# Tuning a minibinder against a CopG family transcriptional regulator

The target is a CopG family transcriptional regulator from Nitrososphaerota.

Target sequence: MSSKKTSSISFRIDEEYEKVLRTIAKENKISLNTLANQIFGNYVEFEIYAKKFGTLRMSTDTLRRILNNIDEKTLIDIATRGGAQEAKEFILFKWKKITLDSVTDFIKIYFDLCGYGRCSLEKTASNIVFSVHHDLKEKGSLFLKQFLESLIKTTLEKDCDTTITEDTITISFQA

Starting binder: GEAEDLALLGRIQRRLLRREIDRSVSGDYAAARDLAAFHERDVGQSDNPAVRRVEREVLREFYAEVN

Computed backbone of the complex, before any changes:
């Protein structure tokens, strides 16, 4: 059993930031140190790569409207390119290799940090299950389904069992 | 397979560096050089010699263009 090494650094920050961070930590039932480590981890594990790769932020409402105003064929084409090409490229950019671990690490960090909604990823020795509960409506579920299926097929050569509703996706495949 | 993935990695790194070169104003390649340094640190720590070879080729081409 290995343990993660830690180190200490000290900062002076604006008092108004400290107060807000302490309030957030209390609301989330974690220590300030845990919250800070999450913030630093998000930056070093994702944000520096995402910025260099080329990303932007948009509201969920704007994305929902965009997705629901394009025809299904165009939506599927965009999602397929997103999964099979763009996500694969990002995985190679950050992890330098395509493996079960790098693909599942990408899915977890990408969905945790991009604001699609409530997500879970369960890995067993034989099966991977990923779930999303989102606010993008039926076209959003279709988009995410095609994105994830094309990513997993292209990178891992695995077929998926996918169930969608207007606000959920559950996708599974054999490990 | 791995050979195709390594070739793709090289194309990705070249594309991102090209984008920063194209964004440069009046030969000021500071942002492109920052990205090249990031690639060097990030890829240089890889345990895979083939990944490091791809990085060396990409960086050699980049520095030949901007220096």

All structures and outcomes here are computed predictions, judged at the interface, and none has been measured.

## Trial 1

Q: What does Gln13Met/His39Met/Ser46Asp do to the starting binder? His39, in helix 2, rests against the target's Phe93, while Gln13 in helix 1 and Ser46 in a loop make no lasting contact.

A: The design ranks higher and becomes the best design so far. Met39 stays against Phe93, and the other two positions remain uninvolved. Nearby, the binder's Phe38 reaches Phe93 and its Ile12 shifts from Phe93 to the target's Phe53. Greasy, flexible methionine may suit this aromatic patch, though the three mutations share the credit.

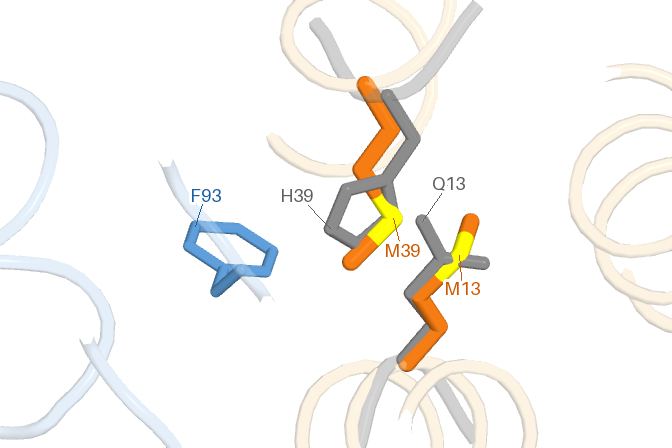
His39Met and Gln13Met with the target's Phe93, showing old side chains in gray, new ones in orange and target residues in blue. Throughout, dashed lines are the polar contacts of just the one model drawn; the description keeps to bonds found in a majority of the models.

## Trial 2

Q: How does Arg15Tyr/Leu16Asn/Arg19Asp fare in helix 1? On the target, Arg15 forms a salt bridge with Glu89, Leu16 sits against Lys52, Phe53 and Phe93, and Arg19 hydrogen-bonds to the backbone of Lys52 and Phe53.

A: It ranks far lower and is dropped. The binder can no longer be placed reliably, so its contacts are unknown. Removing both arginines while making a hydrophobic contact polar probably takes away too much.

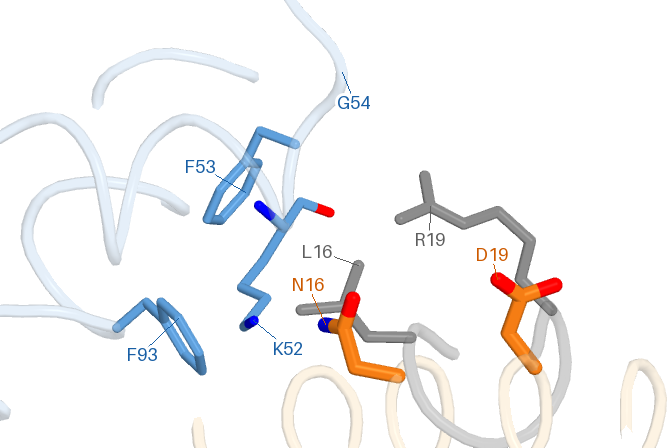
Leu16Asn and Arg19Asp with the target's Lys52, Phe53, Gly54 and Phe93.

## Trial 3

Q: What about Leu16Ile/Arg19Lys/Phe38Met? Leu16 and Arg19 meet the target around Lys52 and Phe53, while Phe38, in helix 2, nestles among its Ile48, Tyr49, Lys52 and Phe93.

A: The predicted effect is negative, so the mutations are left behind. Ile16 and Met38 keep their predecessors' partners, but Lys19 only grazes the target, and the binder's Asp42 loses its hydrogen bond to the target's Tyr49. Lysine preserves the charge, yet may lack the reach and spread of hydrogen-bond donors that arginine offers.

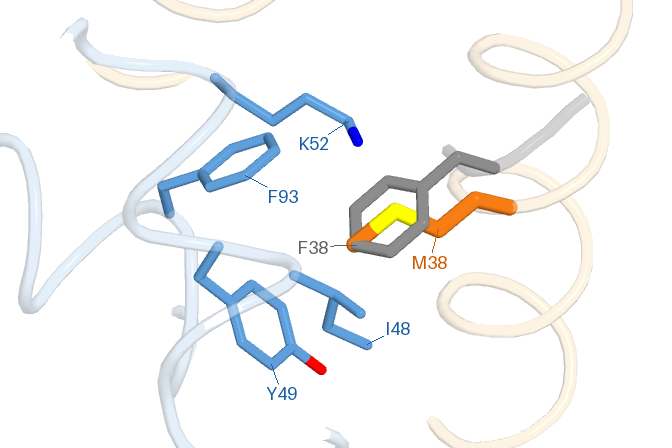
Phe38Met with the target's Ile48, Tyr49, Lys52 and Phe93.

## Trial 4

Q: What follows from Leu35Glu/Asp42Trp/Glu55Tyr? In helix 2, Leu35 leans on the target's Lys52 and Asp42 hydrogen-bonds to its Tyr49. Both Asp42 and Glu55, in helix 3, form salt bridges with the target's Lys96.

A: This variant is expected to be a weaker binder and is set aside. Glu35 gains a salt bridge with Lys52 and Tyr55 lies against Lys96, but Trp42 hardly reaches Tyr49. The new charge pair apparently cannot make up for the polar contacts lost.

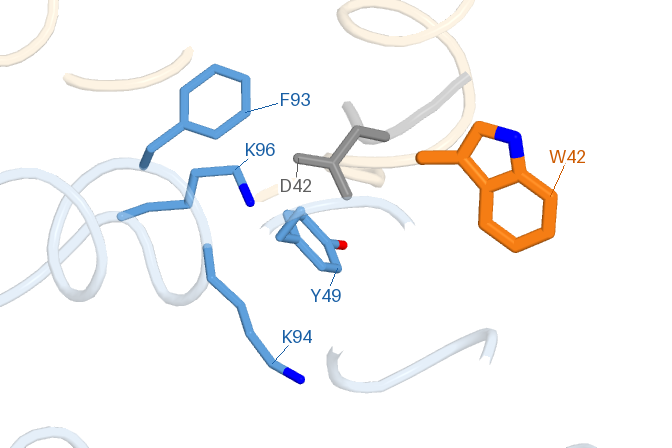
Asp42Trp with the target's Tyr49, Phe93, Lys94 and Lys96.

## Trial 5

Q: What does Glu55His do alone? The glutamate shares the target's Lys96 with the binder's Asp42.

A: It is predicted to boost binding and joins the best design so far. His55 rests against Lys96 without a salt bridge, so the contacts don't readily explain the gain. With Asp42 already paired to that lysine, a second acid may add more crowding of negative charge than attraction.

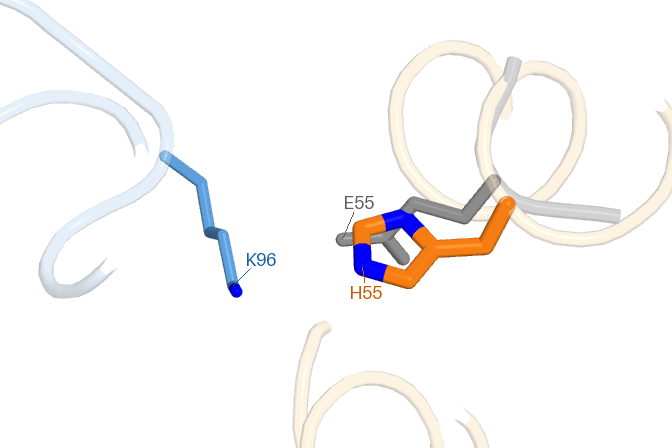
Glu55His with the target's Lys96.

## Trial 6

Q: How does the design respond to Leu9Lys/Arg19Gly/Val51Ser? Leu9, in helix 1, skims the target's Leu92, Phe93 and Lys96. Arg19 holds the target's backbone, and Val51, in helix 3, touches Lys96.

A: The predicted effect is strongly negative, and none of it is kept. Lys9 adds a hydrogen bond to the backbone of Lys96, but Gly19 and Ser51 lose touch with the target, as does the binder's Met39 with Phe93. Glycine has no side chain to replace arginine's bonds and may also loosen the helix.

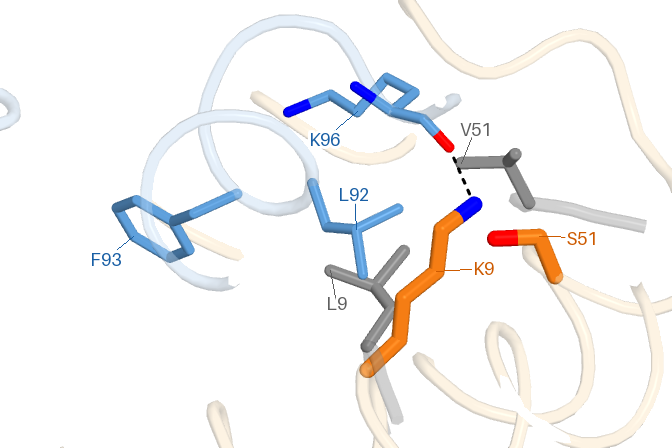
Leu9Lys and Val51Ser with the target's Leu92, Phe93 and Lys96.

## Trial 7

Q: Where does Arg19Gln/Phe38Arg/Asp46Asn land? Arg19 bonds to the target's backbone, Phe38 fills the hollow beside its Tyr49 and Lys52, and Asp46 brushes its Lys96.

A: It ranks far lower and is discarded. Gln19 loses the backbone bonds, Arg38 puts a positive charge near Lys52, and Asn46 stays marginal. Charge repulsion in place of a snug aromatic ring probably compounds the loss at position 19.

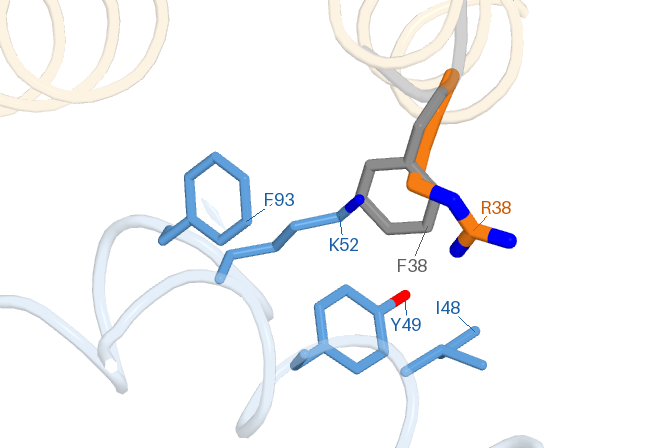
Phe38Arg with the target's Ile48, Tyr49, Lys52 and Phe93.

## Trial 8

Q: What comes of Asp5Glu/Ile12Val/Asp46Glu? In helix 1, Asp5 touches the target's Leu92, and Ile12 its Phe53 and Glu89. Asp46 lies at the fringe of the target's Lys96.

A: The ranking is essentially unchanged, and the best design so far stays in place. Glu5 reaches the target's Ile98 and hydrogen-bonds to its backbone, while Val12 and Glu46 behave like their predecessors. These positions seem to tolerate small size changes, although a gain and a loss could be cancelling.

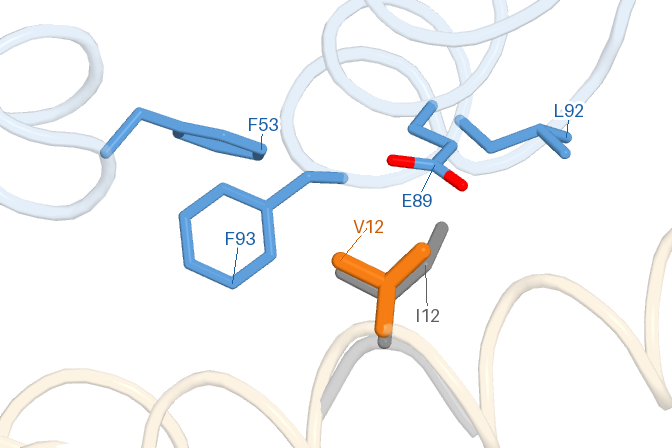
Ile12Val with the target's Phe53, Glu89, Leu92 and Phe93.

## Trial 9

Q: What is the effect of Leu16Arg/Arg19Trp/His55Phe? Leu16 covers the target's Lys52, Phe53 and Phe93, Arg19 bonds to the backbone there, and His55 touches the target's Lys96.

A: The result is expected to be a much weaker binder and is not kept. Arg16 takes over the backbone hydrogen bonds but gives up Phe93, while Trp19 and Phe55 find no stable partner. Moving the arginine one turn along the helix appears to preserve its bonds at the expense of hydrophobic packing.

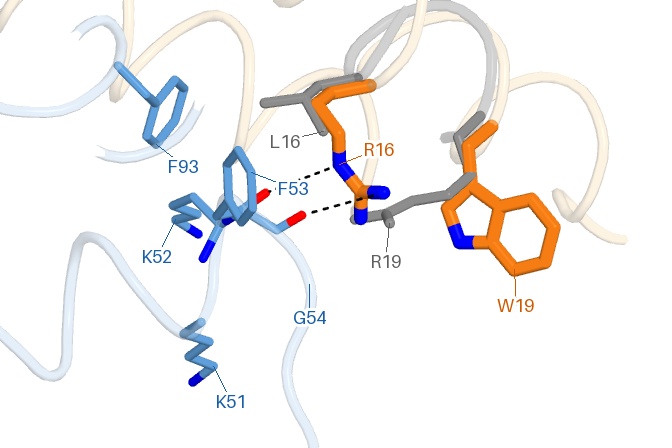
Leu16Arg and Arg19Trp with the target's Lys51, Lys52, Phe53, Gly54 and Phe93.

## Trial 10

Q: How does helix 1 take Asp5Pro/Leu9Val/Arg15Gln? Asp5 and, more lightly, Leu9 touch the target's Leu92, and Arg15 pairs with its Glu89.

A: The mutations are predicted to diminish binding sharply and are dropped. Val9 settles against Leu92 and the target's Lys96, but Pro5 and Gln15 make only glancing contact, and the binder's Leu8, Ile12 and Leu16 each lose a partner. The missing salt bridge is a likely cause, and proline may disturb the start of the helix.

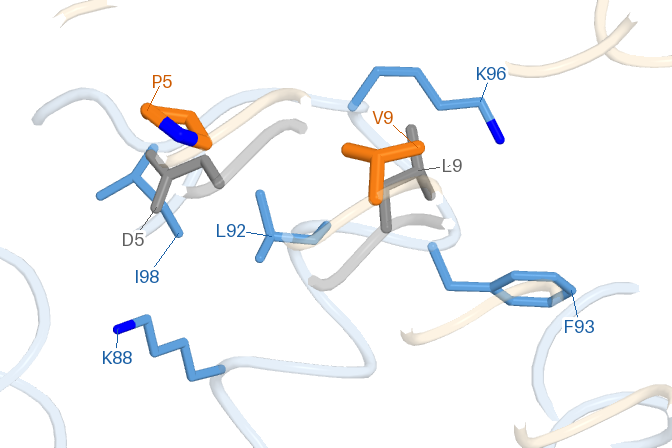
Leu9Val and Asp5Pro with the target's Lys88, Leu92, Phe93, Lys96 and Ile98.

## Trial 11

Q: What does Phe38Tyr do by adding a hydroxyl? The original ring touches the target's Ile48, Tyr49, Lys52 and Phe93.

A: The design ranks lower, so Phe38 stays. Tyr38 keeps Lys52 and Phe93 but loses Ile48 and Tyr49, and the binder's Asp42 also parts from Tyr49. The hollow seems to fit phenylalanine closely, with little room for a polar tip.

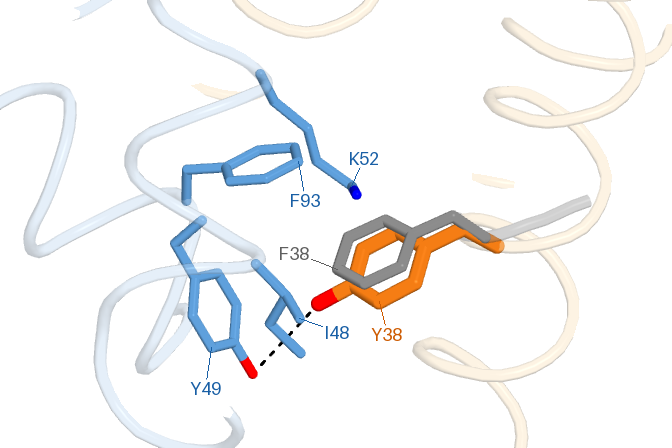
Phe38Tyr with the target's Ile48, Tyr49, Lys52 and Phe93.

## Trial 12

Q: What happens with Leu9Met/Met39Trp/His55Arg? Leu9 makes light contact around the target's Leu92, Met39 lies against its Phe93, and His55 against its Lys96.

A: The predicted effect is negative, and the set is passed over. Met9 touches Lys96 and Trp39 keeps Phe93, while Arg55 loses contact. The binder's Ile12 and Leu16 slip from the target's Phe53 and Lys52, respectively. Tryptophan's bulk may nudge helix 1 aside, and arginine is an unpromising neighbour for a lysine.

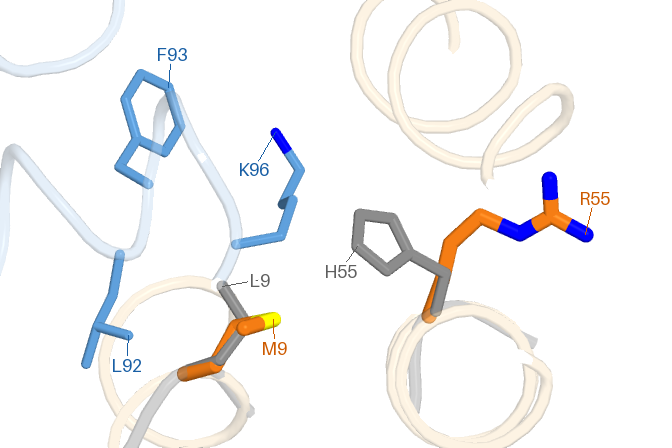
Leu9Met and His55Arg with the target's Leu92, Phe93 and Lys96.

## Trial 13

Q: How does Asp42Glu, one carbon longer, compare? Asp42 hydrogen-bonds to the target's Tyr49 and forms a salt bridge with its Lys96.

A: It is expected to be a weaker binder, and the aspartate remains. Glu42 still bonds to Tyr49, but a hydrogen bond involving backbone replaces the salt bridge with Lys96, and the binder's His55 loses that lysine. The shorter acid seems better spaced to serve both partners.

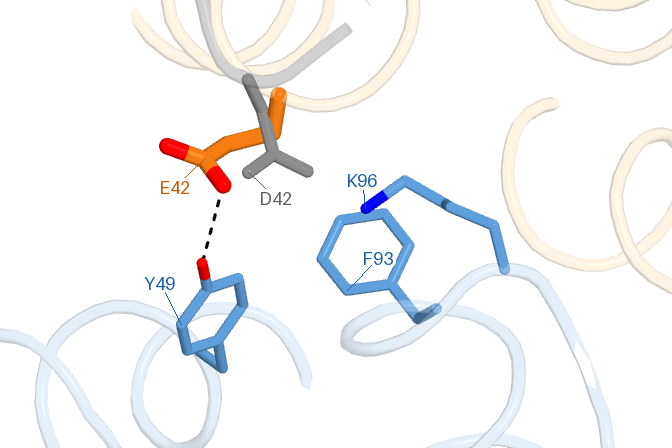
Asp42Glu with the target's Tyr49, Phe93 and Lys96.

## Trial 14

Q: And Asp42Met, which puts a nonpolar side chain where the acid links the target's Tyr49 and Lys96?

A: This mutation is predicted to diminish binding and is not adopted. Met42 makes neither polar interaction and only brushes Tyr49 and the target's Ile48. The binder's Val43 picks up contacts with the target's Phe93 and Lys96, apparently too little to replace a well-placed carboxylate.

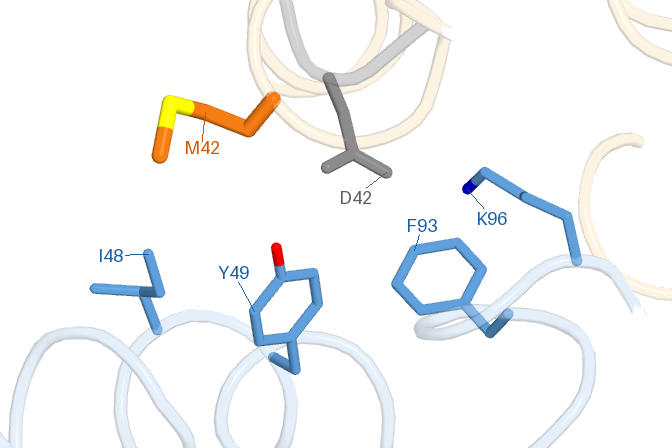
Asp42Met with the target's Ile48, Tyr49, Phe93 and Lys96.

## Trial 15

Q: What does Ser24Asp/Val43Thr/His55Ala bring? Ser24, in a loop, and Val43, in helix 2, have no consistent partner, while His55 rests on the target's Lys96.

A: The design ranks higher, and all three mutations enter the best design so far. Thr43 now touches Lys96, while Asp24 and Ala55 stay clear of the target. A small side chain at 55 may let the lysine settle against helix 2, but no mutation can be credited individually.

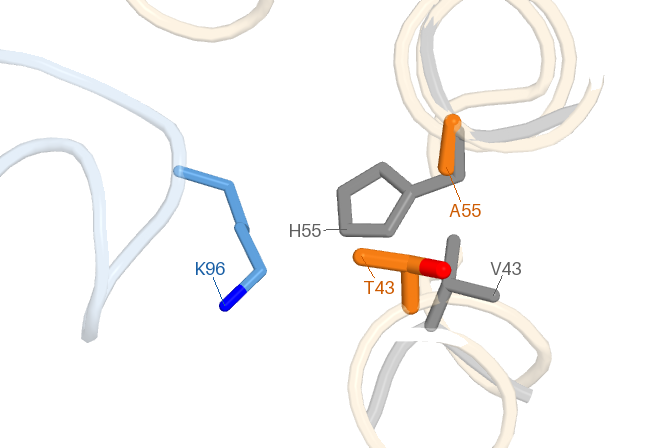
His55Ala and Val43Thr with the target's Lys96.

## Trial 16

Q: How does Phe38Ile play out? It swaps the ring among the target's Ile48, Tyr49, Lys52 and Phe93 for a branched hydrophobic side chain.

A: The predicted effect is negative, so Phe38 is retained. Ile38 only skims Tyr49 and Lys52. The binder's Asp5 gains a salt bridge with the target's Lys88, but Ile12 and Arg19 lose their respective contact and hydrogen bond with the target's Phe53. Isoleucine is probably too short to fill the hollow.

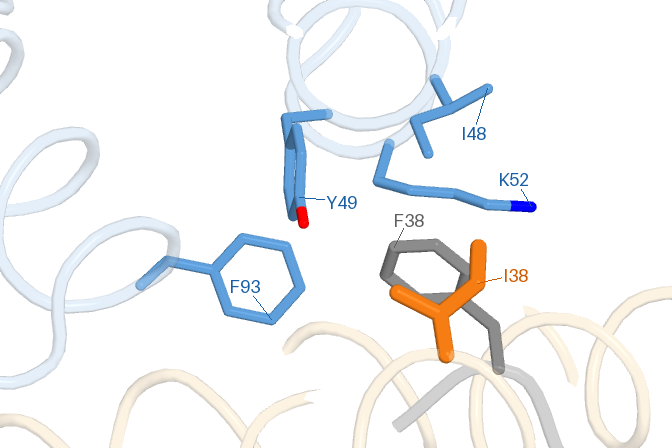
Phe38Ile with the target's Ile48, Tyr49, Lys52 and Phe93.

## Trial 17

Q: What results from Arg15Ile/Met39Gln/Val51Ile? On the target, Arg15 pairs with Glu89, Met39 touches Phe93 and Val51 touches Lys96.

A: The variant ranks far lower and is dropped. Gln39 and Ile51 keep the old partners, whereas Ile15 makes no lasting contact. The lost salt bridge is the main suspect, since every trial replacing Arg15 falls steeply, though always alongside other mutations.

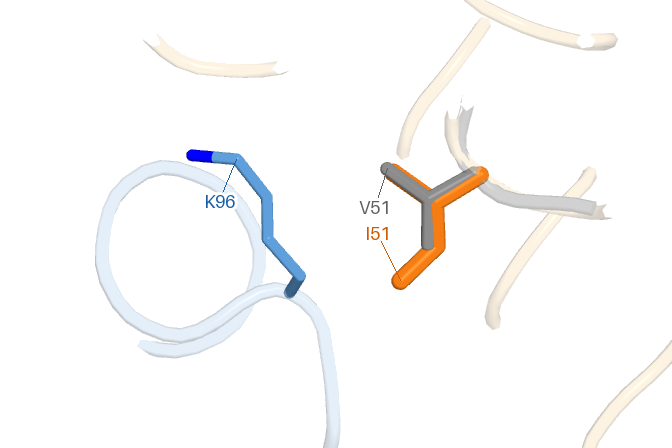
Val51Ile with the target's Lys96.

## The best design

The best design overall comes from trial 15 and differs from the start by Gln13Met/Ser24Asp/His39Met/Val43Thr/Ser46Asp/Glu55Ala. It ranks far higher than the starting binder, and its interface is predicted with confidence.

Final sequence: GEAEDLALLGRIMRRLLRREIDRDVSGDYAAARDLAAFMERDTGQDDNPAVRRVAREVLREFYAEVN

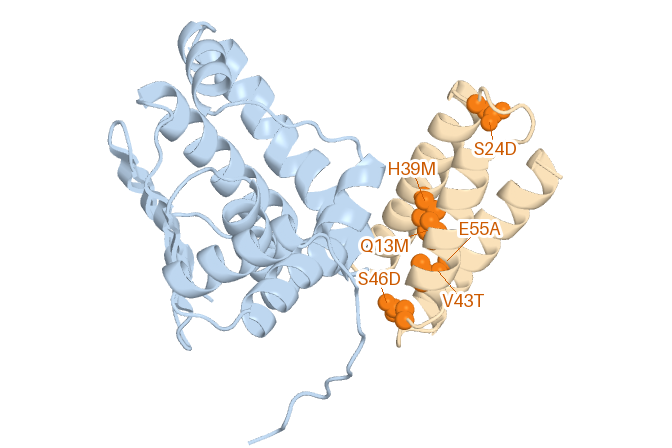
The final complex, with the target in pale blue, the binder in pale orange and side chains that differ from the start as orange spheres.

## What this target wants

The predictions favor hydrophobic cover for the target's Phe53, Leu92 and Phe93, supplied by the binder's Leu8, Ile12, Leu16 and Met39. Beside these, phenylalanine at binder position 38 fits among the target's Ile48, Tyr49, Lys52 and Phe93. Tyrosine and isoleucine each rank lower there on their own.

They also favor precisely placed polar side chains: Arg15 for the target's Glu89, Arg19 for the backbone of its Lys52 and Phe53, and Asp42 for its Tyr49 and Lys96. The case for Asp42 rests on single mutations, while the arginines are only tested in combinations.

Around the target's Lys96, the favored design has the modestly sized Thr43, Asp46 and Val51, with alanine at 55. Positions 5, 12 and 46 appear to accept conservative swaps. The changes to avoid, by these predictions, are replacing either arginine, lengthening or neutralizing Asp42, putting polar groups at 16 or 38, and bringing positive charge close to the target's lysines.